Tuning a nanobody against a Rhodomicrobium methyltransferase

The target, a type 11 methyltransferase from Rhodomicrobium (possibly one domain of it): MYDDVTHLRDFYASPLGQHARRIIAHRVRARWDNVSGLDVVGLGYAAPYLRIFSGEARTTAALMPYRQGAVQWPSEGPFRAALVSDTELPMRDKSVDCVLVVHGLEHVDARHNYLREIWRVLMPHGRLILVAPNRRGAWARFESTPFGHGRPYSLRQMEDLLRDALFEPVGVTPCLFAPPFRARYLPFAATAWERAGAGLWPAFAGVLIVEAVKLAYAEIRVSVKKPAFASMPALNGGLSPARRHPDDGGKPRSPAFRDPLGD

The starting binder, a 118-residue nanobody: QVKLEESGGGLVQAGGSLRLSCAASGSVSSILVMGWFRQAPGKEREFVADIKWSDDKPYYADSVKGRFTIYRDNYKNTVYLQMNSLKPEDTAVYYCNALNRYTAKSYWGQGTQVTVSS

The predicted pose of the binder on its target:
Amino acid sequence: MYDDVTHLRDFYASPLGQHARRIIAHRVRARWDNVSGLDVVGLGYAAPYLRIFSGEARTTAALMPYRQGAVQWPSEGPFRAALVSDTELPMRDKSVDCVLVVHGLEHVDARHNYLREIWRVLMPHGRLILVAPNRRGAWARFESTPFGHGRPYSLRQMEDLLRDALFEPVGVTPCLFAPPFRARYLPFAATAWERAGAGLWPAFAGVLIVEAVKLAYAEIRVSVKKPAFASMPALNGGLSPARRHPDDGGKPRSPAFRDPLGD
Amino acid sequence: QVKLEESGGGLVQAGGSLRLSCAASGSVSSILVMGWFRQAPGKEREFVADIKWSDDKPYYADSVKGRFTIYRDNYKNTVYLQMNSLKPEDTAVYYCNALNRYTAKSYWGQGTQVTVSS
Repeated sequence: MYDDVTHLRDFYASPLGQHARRIIAHRVRARWDNVSGLDVVGLGYAAPYLRIFSGEARTTAALMPYRQGAVQWPSEGPFRAALVSDTELPMRDKSVDCVLVVHGLEHVDARHNYLREIWRVLMPHGRLILVAPNRRGAWARFESTPFGHGRPYSLRQMEDLLRDALFEPVGVTPCLFAPPFRARYLPFAATAWERAGAGLWPAFAGVLIVEAVKLAYAEIRVSVKKPAFASMPALNGGLSPARRHPDDGGKPRSPAFRDPLGD
Repeated sequence: QVKLEESGGGLVQAGGSLRLSCAASGSVSSILVMGWFRQAPGKEREFVADIKWSDDKPYYADSVKGRFTIYRDNYKNTVYLQMNSLKPEDTAVYYCNALNRYTAKSYWGQGTQVTVSS
């Protein structure tokens, strides 16, 4: 179940939320240090993190779940946010370079279909960053923040979900080690908390940032999405033999699914 | 950094064959996957084929499956794209691409022109 969008907005306006945003955004920026000419899309409530790419990326868009609701984003200028379903994104196949998910994965029931839809819209070799509460961390246990909401995952669970969806995990950054209720003690200590936690108790990070890439595997694509309602009526409704959608099994069982890590 | 240099493009008649080569130099141990994209004039760049560095597992776009073969020479850090039964719609600039295992960055070659005459 998604948080209400106004609760998320208010959290990121608070000192604790600004602390969390700074720490996480720093790590996301370190992974994506150059997005010039790329299309970047945020899912869930990623808007606080997309700002670091505005003006550099070719496009940025915040796609917010129907069940969460949407806020205007950016707060100034043309609106670049939209309401979306978890399993039907409004982008065509292979059209997006980078997808950032924040406050998303932990709220979705159909997790495999969620990741497979992200996979569909990504370019080959496109990049996905998932930001989610760590099951072993303190932030997942405190409902006073949005990171305490939804179903938390361990790193292994996130990697397994990614591989099941035909992604290759390529990097993990545990972060947000400060307690979720001590924001007033953190203004000058934020870097020290992160360094101490990463060195002394990395498994207990509040948040996991996992990057994966879309790799192509030999696999049958059995689903064809209907044209969106807003598609112009060019008398070209899908002529594909797969117009009927027989998606009964959920996750694909590709022959290459047990792809070795770090080979 | 990985540097990529393509070769082997040219003009060929429909039904003919070409072999593209892409030599990788620099930090080649960091390659996750290496392969080929192509871009025809006025069209978007599209995926053609790639090969996973760890196990040599190939993957092909549907439009080229059965006609193109990708393989590599581990000793020379070179990836080859054997293009058979070429069609006029295969005419494009072919770009070599390598993806870094640790940073997920893409590295691109300069491109090589393939022209298939009818």

The site comprises the target's strand residues His125, Arg127, Glu168, Val170, Glu211 and Val213, helical Arg31, and loop residues Asp33, Met123, Pro124 and Leu215 to Ala218. Numbering runs sequentially along each chain, with no antibody scheme. All structures here, and all verdicts on whether binding strengthens, weakens or holds, come from computation rather than measurement.

At the outset, the target's His125 is surrounded by the binder's Val33, Phe37 and Leu99 and hydrogen-bonded to its Asp50 and Asn97. The binder's Phe47 and Tyr59 lie against the target's loops, while CDR3 reaches Arg31, Asp33 and Arg127. Each round makes one or more swaps in the best binder so far, the template, and is judged against it.

Round 1 combines Ser54Arg/Asp55Tyr/Lys105Glu, and predicted affinity falls sharply. The variant has no reliable pose, so only the old contacts can guide us. The binder's Ser54 and Asp55, in CDR2, have no steady partner, but Lys105 in CDR3 forms a salt bridge with the target's Asp33. Glutamate would put like charges together there, a plausible cause that the triple swap cannot isolate.

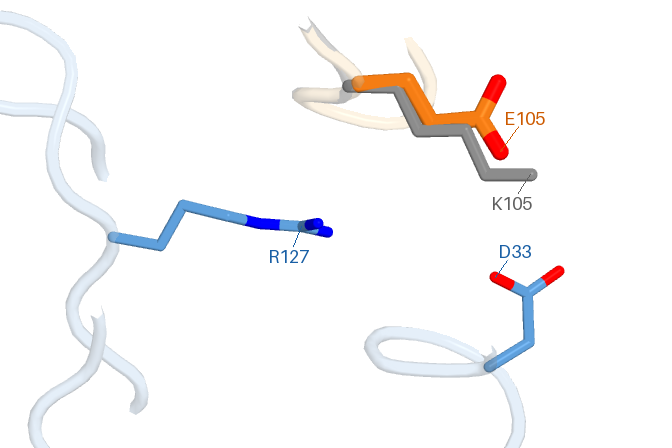
Lys105Glu overlaid on the template's pose near target Asp33 and Arg127, with the old side chain gray, the new one orange and target residues blue. Dashes in these pictures mark polar contacts in a single prediction; some don't hold up in repeat predictions, and the text doesn't count them.

Round 2, Asn97Leu/Thr103Gln, both in CDR3, is predicted to be strongly deleterious. Again no dependable pose emerges. Leucine cannot make the hydrogen bond that Asn97 offers the target's His125. Thr103 bonds to the target's Arg127 through backbone, which glutamine could in principle preserve, so I suspect position 97 more, though either swap may contribute.

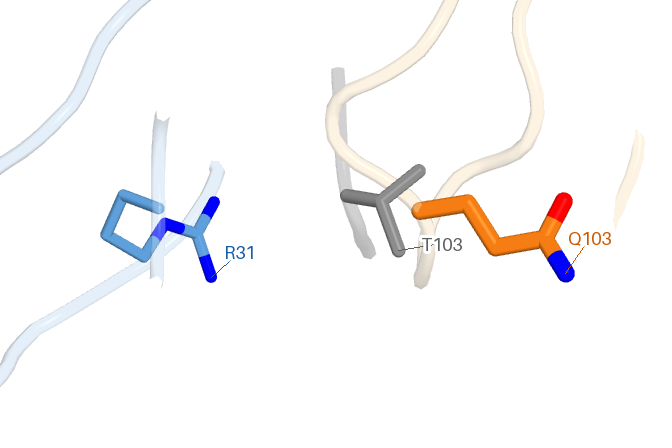
Thr103Gln overlaid on the template's pose beside target Arg31.

With Asn97Thr/Leu99Ser/Ala104Tyr in round 3, the nanobody is predicted to bind far more weakly. It cannot be placed with confidence, and each swap has a possible cost. Threonine may be too short to reach the target's His125, serine gives up the greasy surface that Leu99 presses against His125 and Val213, and tyrosine puts a ring where only a methyl group met Arg127.

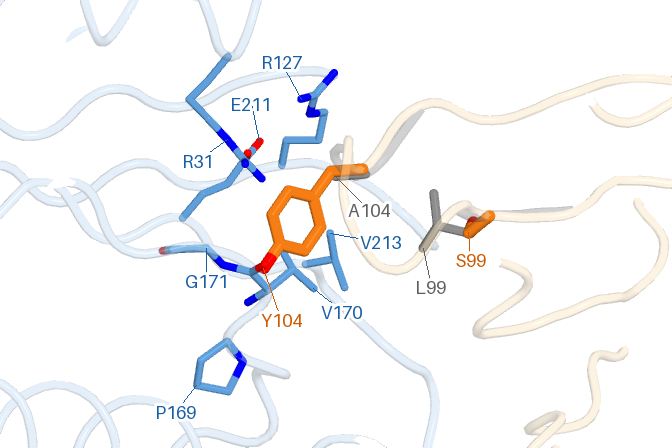
Ala104Tyr and Leu99Ser overlaid on the template's pose among target residues including Arg31, Arg127, Glu211 and Val213.

Round 4 tests Leu32Asn alone, and the predicted loss of affinity is large. In the template this CDR1 leucine rests against the target's Glu168 and Leu215, whereas the variant finds no convincing pose. Asparagine is similar in size but polar, which suggests that this spot needs a hydrophobic surface as well as bulk.

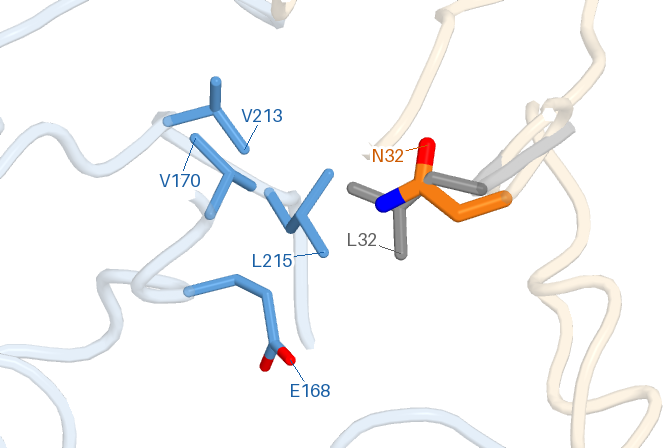
Leu32Asn overlaid on the template's pose near target Glu168, Val170, Val213 and Leu215.

Val33Thr/Lys52Glu/Tyr59Leu, in round 5, is predicted to weaken binding severely. The pose becomes uncertain. The binder's Val33 had packed on the target's His125 and Leu215, and threonine brings a hydroxyl into that contact. Lys52 had paired with the target's Glu168, which glutamate should repel, and leucine removes the Tyr59 ring from Ala216 and Tyr217. Any of these could be responsible.

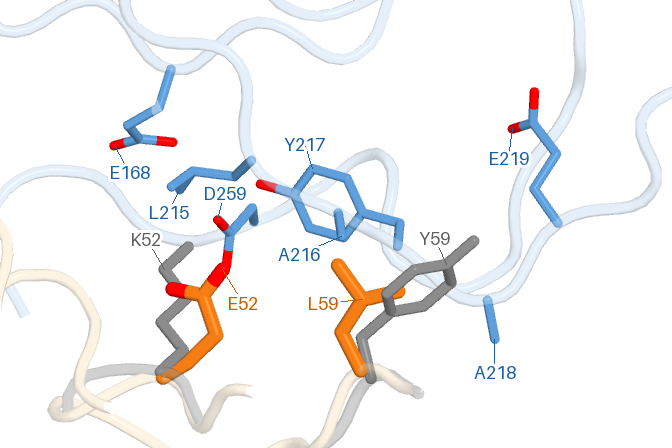
Tyr59Leu and Lys52Glu overlaid on the template's pose, with target residues including Glu168, Ala216 and Tyr217.

In round 6, Lys52Arg/Arg101Gln/Thr103Trp sends predicted affinity steeply down. There is no trustworthy pose to inspect. Arginine keeps the positive charge facing the target's Glu168, though in a different shape, and the binder's Arg101 only grazed Val170. Tryptophan may crowd the backbone approach of residue 103 to the target's Arg127, but the swaps cannot be separated.

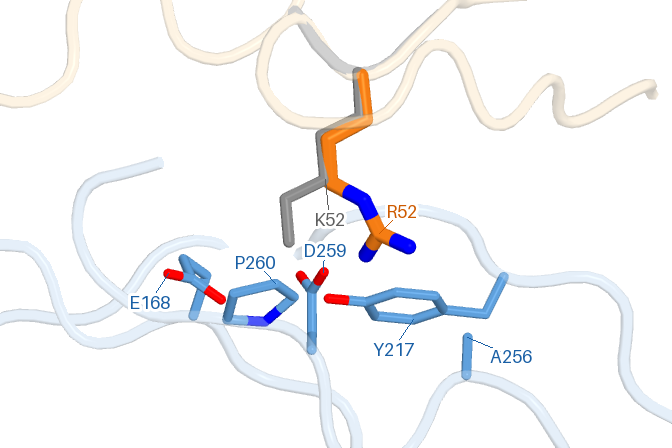
Lys52Arg overlaid on the template's pose, with target residues including Glu168 and Tyr217.

Round 7 makes the single swap Ala104Ser, which is predicted to be highly deleterious. This variant does settle on the target, in a shifted pose. Serine keeps alanine's packing on the target's Arg127, adds a backbone hydrogen bond to it and bonds to Glu211 too. Elsewhere, the binder's Lys52 gains contact with the target's Tyr217, while Leu32 loses Glu168. The contacts do not readily explain so large a drop, and they warn us that extra hydrogen bonds need not improve a design.

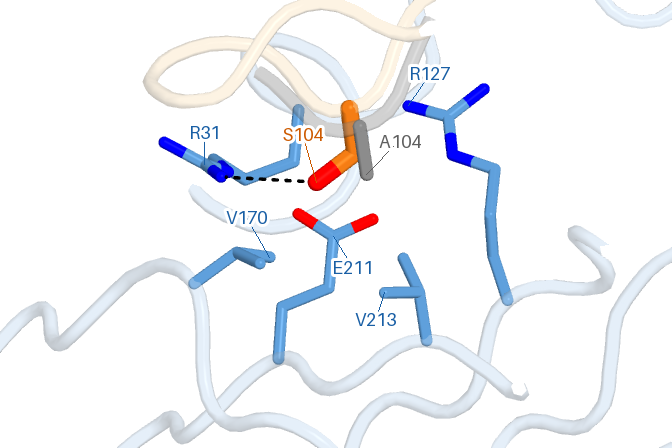
Ala104Ser, with the old binder overlaid on the new pose, near target residues including Arg127 and Glu211.

Round 8 brings Leu99Ile, and predicted affinity rises. Leucine touched the target's His125 and Val213; isoleucine, in an adjusted pose, keeps only His125. The contacts alone do not account for the gain. Isoleucine branches at its beta carbon, next to the backbone, and I infer that this shape seats the base of CDR3 better. This variant becomes the template.

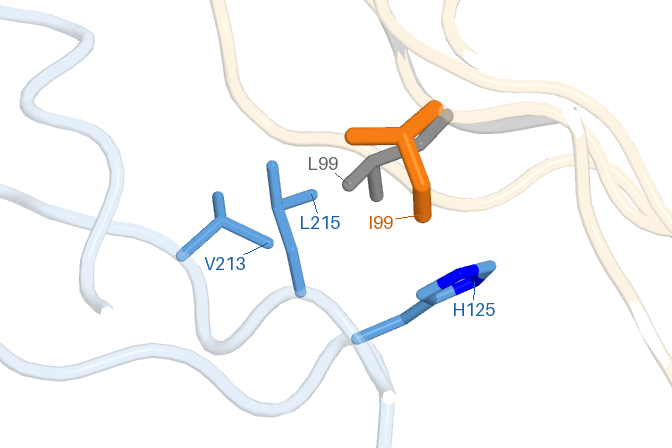
Leu99Ile beside target His125, Val213 and Leu215.

Round 9 applies Leu32His/Asn97Ile/Ala104Gly, and the variant is predicted to bind much more weakly. No reliable pose remains. Histidine makes position 32 more polar against the target's Glu168 and Leu215, isoleucine forfeits the hydrogen bond to His125, and glycine removes the methyl that touched Arg127. The first two echo earlier losses, but this result cannot convict any one swap.

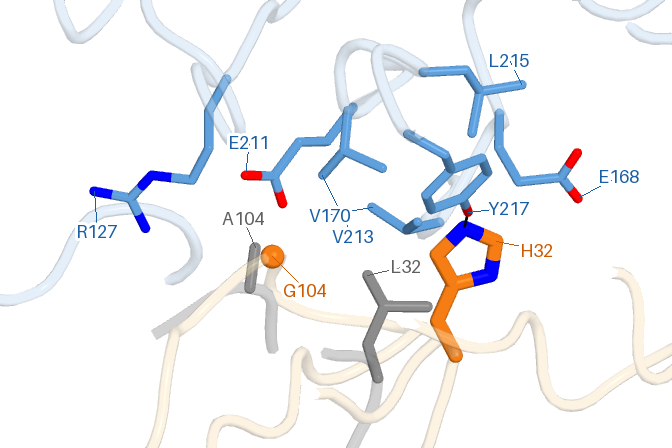
Leu32His and Ala104Gly among target residues including Arg127, Glu168 and Leu215.

For Leu32Tyr/Ala104Tyr in round 10, the prediction is a major fall in affinity. The model cannot position the binder confidently. Both swaps enlarge side chains that already touch the target, Leu32 at Glu168 and Leu215, and Ala104 at Arg127. Crowding at one or both places is a reasonable guess.

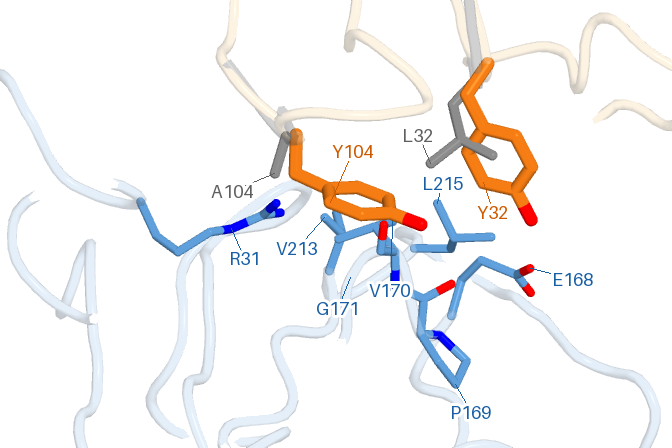
Ala104Tyr and Leu32Tyr overlaid on the template's pose, with target residues including Arg31, Glu168 and Leu215.

Round 11, Pro58Leu/Ile99Val/Ala104Gly, is predicted to be beneficial. The pose shifts, and Val99 packs on both His125 and Val213 of the target, where isoleucine reached only the histidine. Gly104 trades packing on Arg127 for a backbone hydrogen bond. In CDR2, Leu58 brushes the target's Tyr217, whereas proline had no steady contact. The binder's Lys57 also comes to rest on Tyr217, and Thr103 gains a backbone bond to the target's Arg31.

Smaller side chains may let CDR3 lie closer to the target, although the credit belongs to the set. Glycine at 104 is evidently acceptable here, which points toward its companions in round 9. All three swaps enter the template.

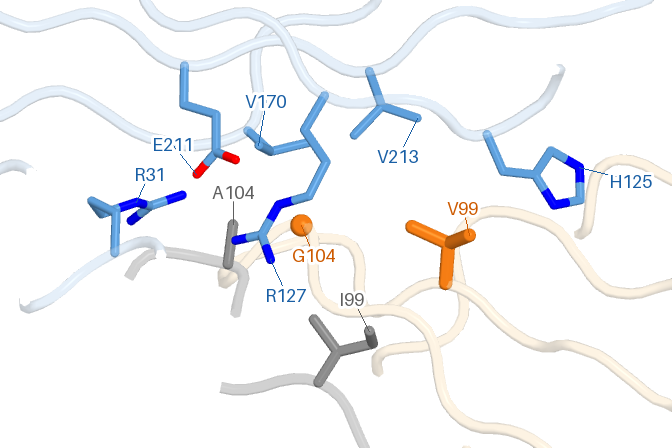
Ala104Gly and Ile99Val among target residues including Arg31, His125, Arg127 and Val213.

Round 12 restores the original leucine with Val99Leu, and predicted affinity drops a long way. Both side chains pack on the target's His125 and Val213, so the list of partners explains nothing, but the pose moves. Together with round 8, this suggests that shape matters at position 99: two single swaps, in different backgrounds, favor a beta-branched residue over leucine.

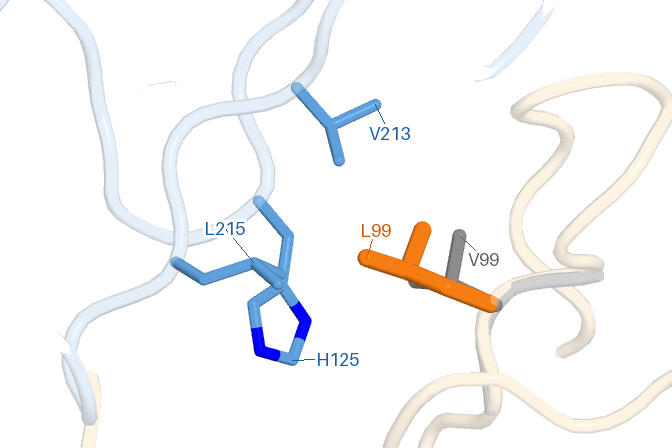
Val99Leu, with the old binder overlaid on the new pose, beside target His125, Val213 and Leu215.

In round 13, Tyr102Asn is predicted to be neutral. Both residues make a backbone hydrogen bond with the target's Arg31, which probably explains why this CDR3 ring can go. The pose shifts and the binder's Lys52 loses its contact with the target's Tyr217, at no evident net cost. The template keeps tyrosine.

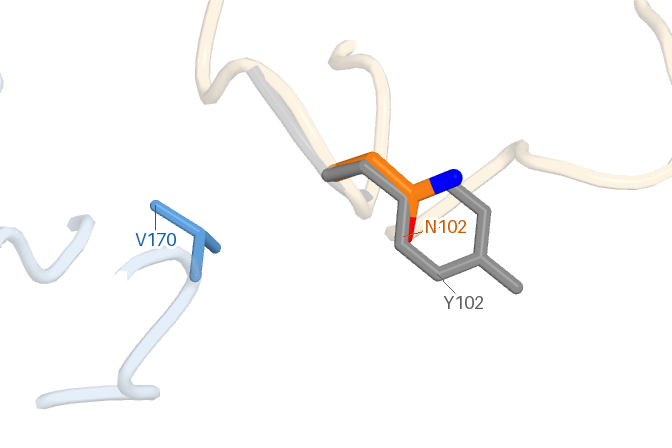
Tyr102Asn near target Val170.

With Leu58Thr/Ser106Asn in round 14, the nanobody is predicted to bind more tightly. The pose adjusts, and Thr58 skims the target's Tyr217 just as leucine did. In CDR3, Ser106 scarcely reached the target's His125, but the longer asparagine hydrogen-bonds to its backbone. That new bond is the likelier source of the gain, though neither swap is tested alone. Both are kept.

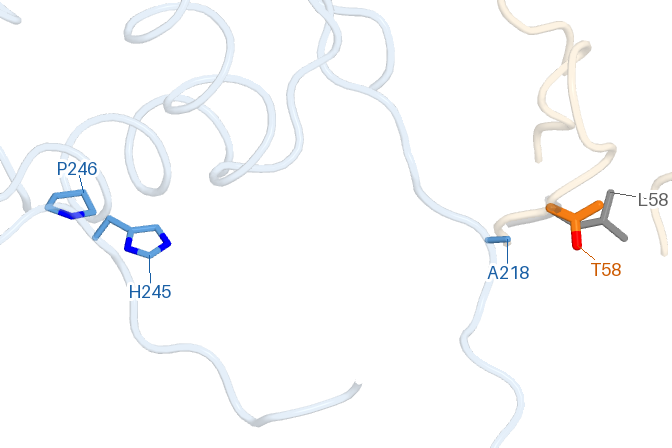
Leu58Thr near target Ala218, His245 and Pro246.

That variant is the best of the run, carrying Pro58Thr/Leu99Val/Ala104Gly/Ser106Asn relative to the start. It is predicted to bind far more tightly than the starting nanobody, and its interface is modelled with confidence.

The final sequence: QVKLEESGGGLVQAGGSLRLSCAASGSVSSILVMGWFRQAPGKEREFVADIKWSDDKTYYADSVKGRFTIYRDNYKNTVYLQMNSLKPEDTAVYYCNAVNRYTGKNYWGQGTQVTVSS

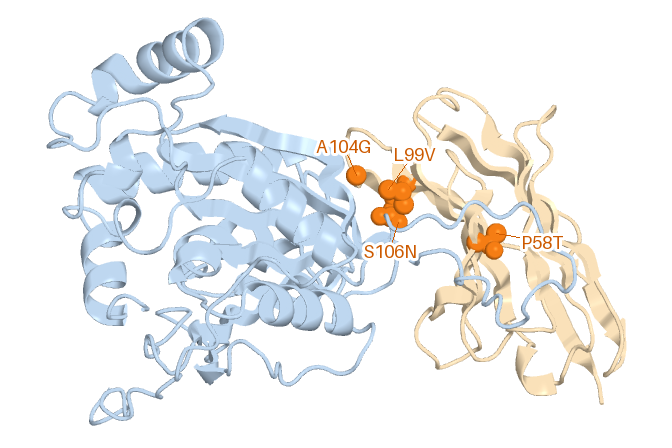
The whole final complex, with the target pale blue, the binder pale orange and side chains that differ from the start shown as orange spheres.

What the predictions favor is a binder built around the target's His125. The binder's Asp50 and Asn97 supply hydrogen bonds to it, Asn106 engages its backbone, and Val33, Phe37 and Val99 pack around it. Position 99 does best with a beta-branched hydrophobic residue, and position 32 with leucine, which ends up against the target's Glu168. The binder's aromatic Phe47 and Tyr59 cover the target's Pro124, Ala216 and Tyr217, though neither is tested alone.

Along the target's Arg31 and Arg127, the favored contacts are backbone hydrogen bonds from binder residues 102 to 104. Position 102 accepts tyrosine or asparagine, 103 stays threonine, and 104 is best kept to glycine or alanine. Lys105 retains its salt bridge with the target's Asp33, while Lys52 finishes against Leu215, without its original bridge to Glu168.

The clearest things to avoid, each predicted to be costly on its own, are asparagine at binder position 32, serine at 104 and a return to leucine at 99. Acidic residues at 52 or 105, bulky ones at 103 or 104, and replacements for Asn97 also look unfavorable, but that evidence comes only from combined swaps.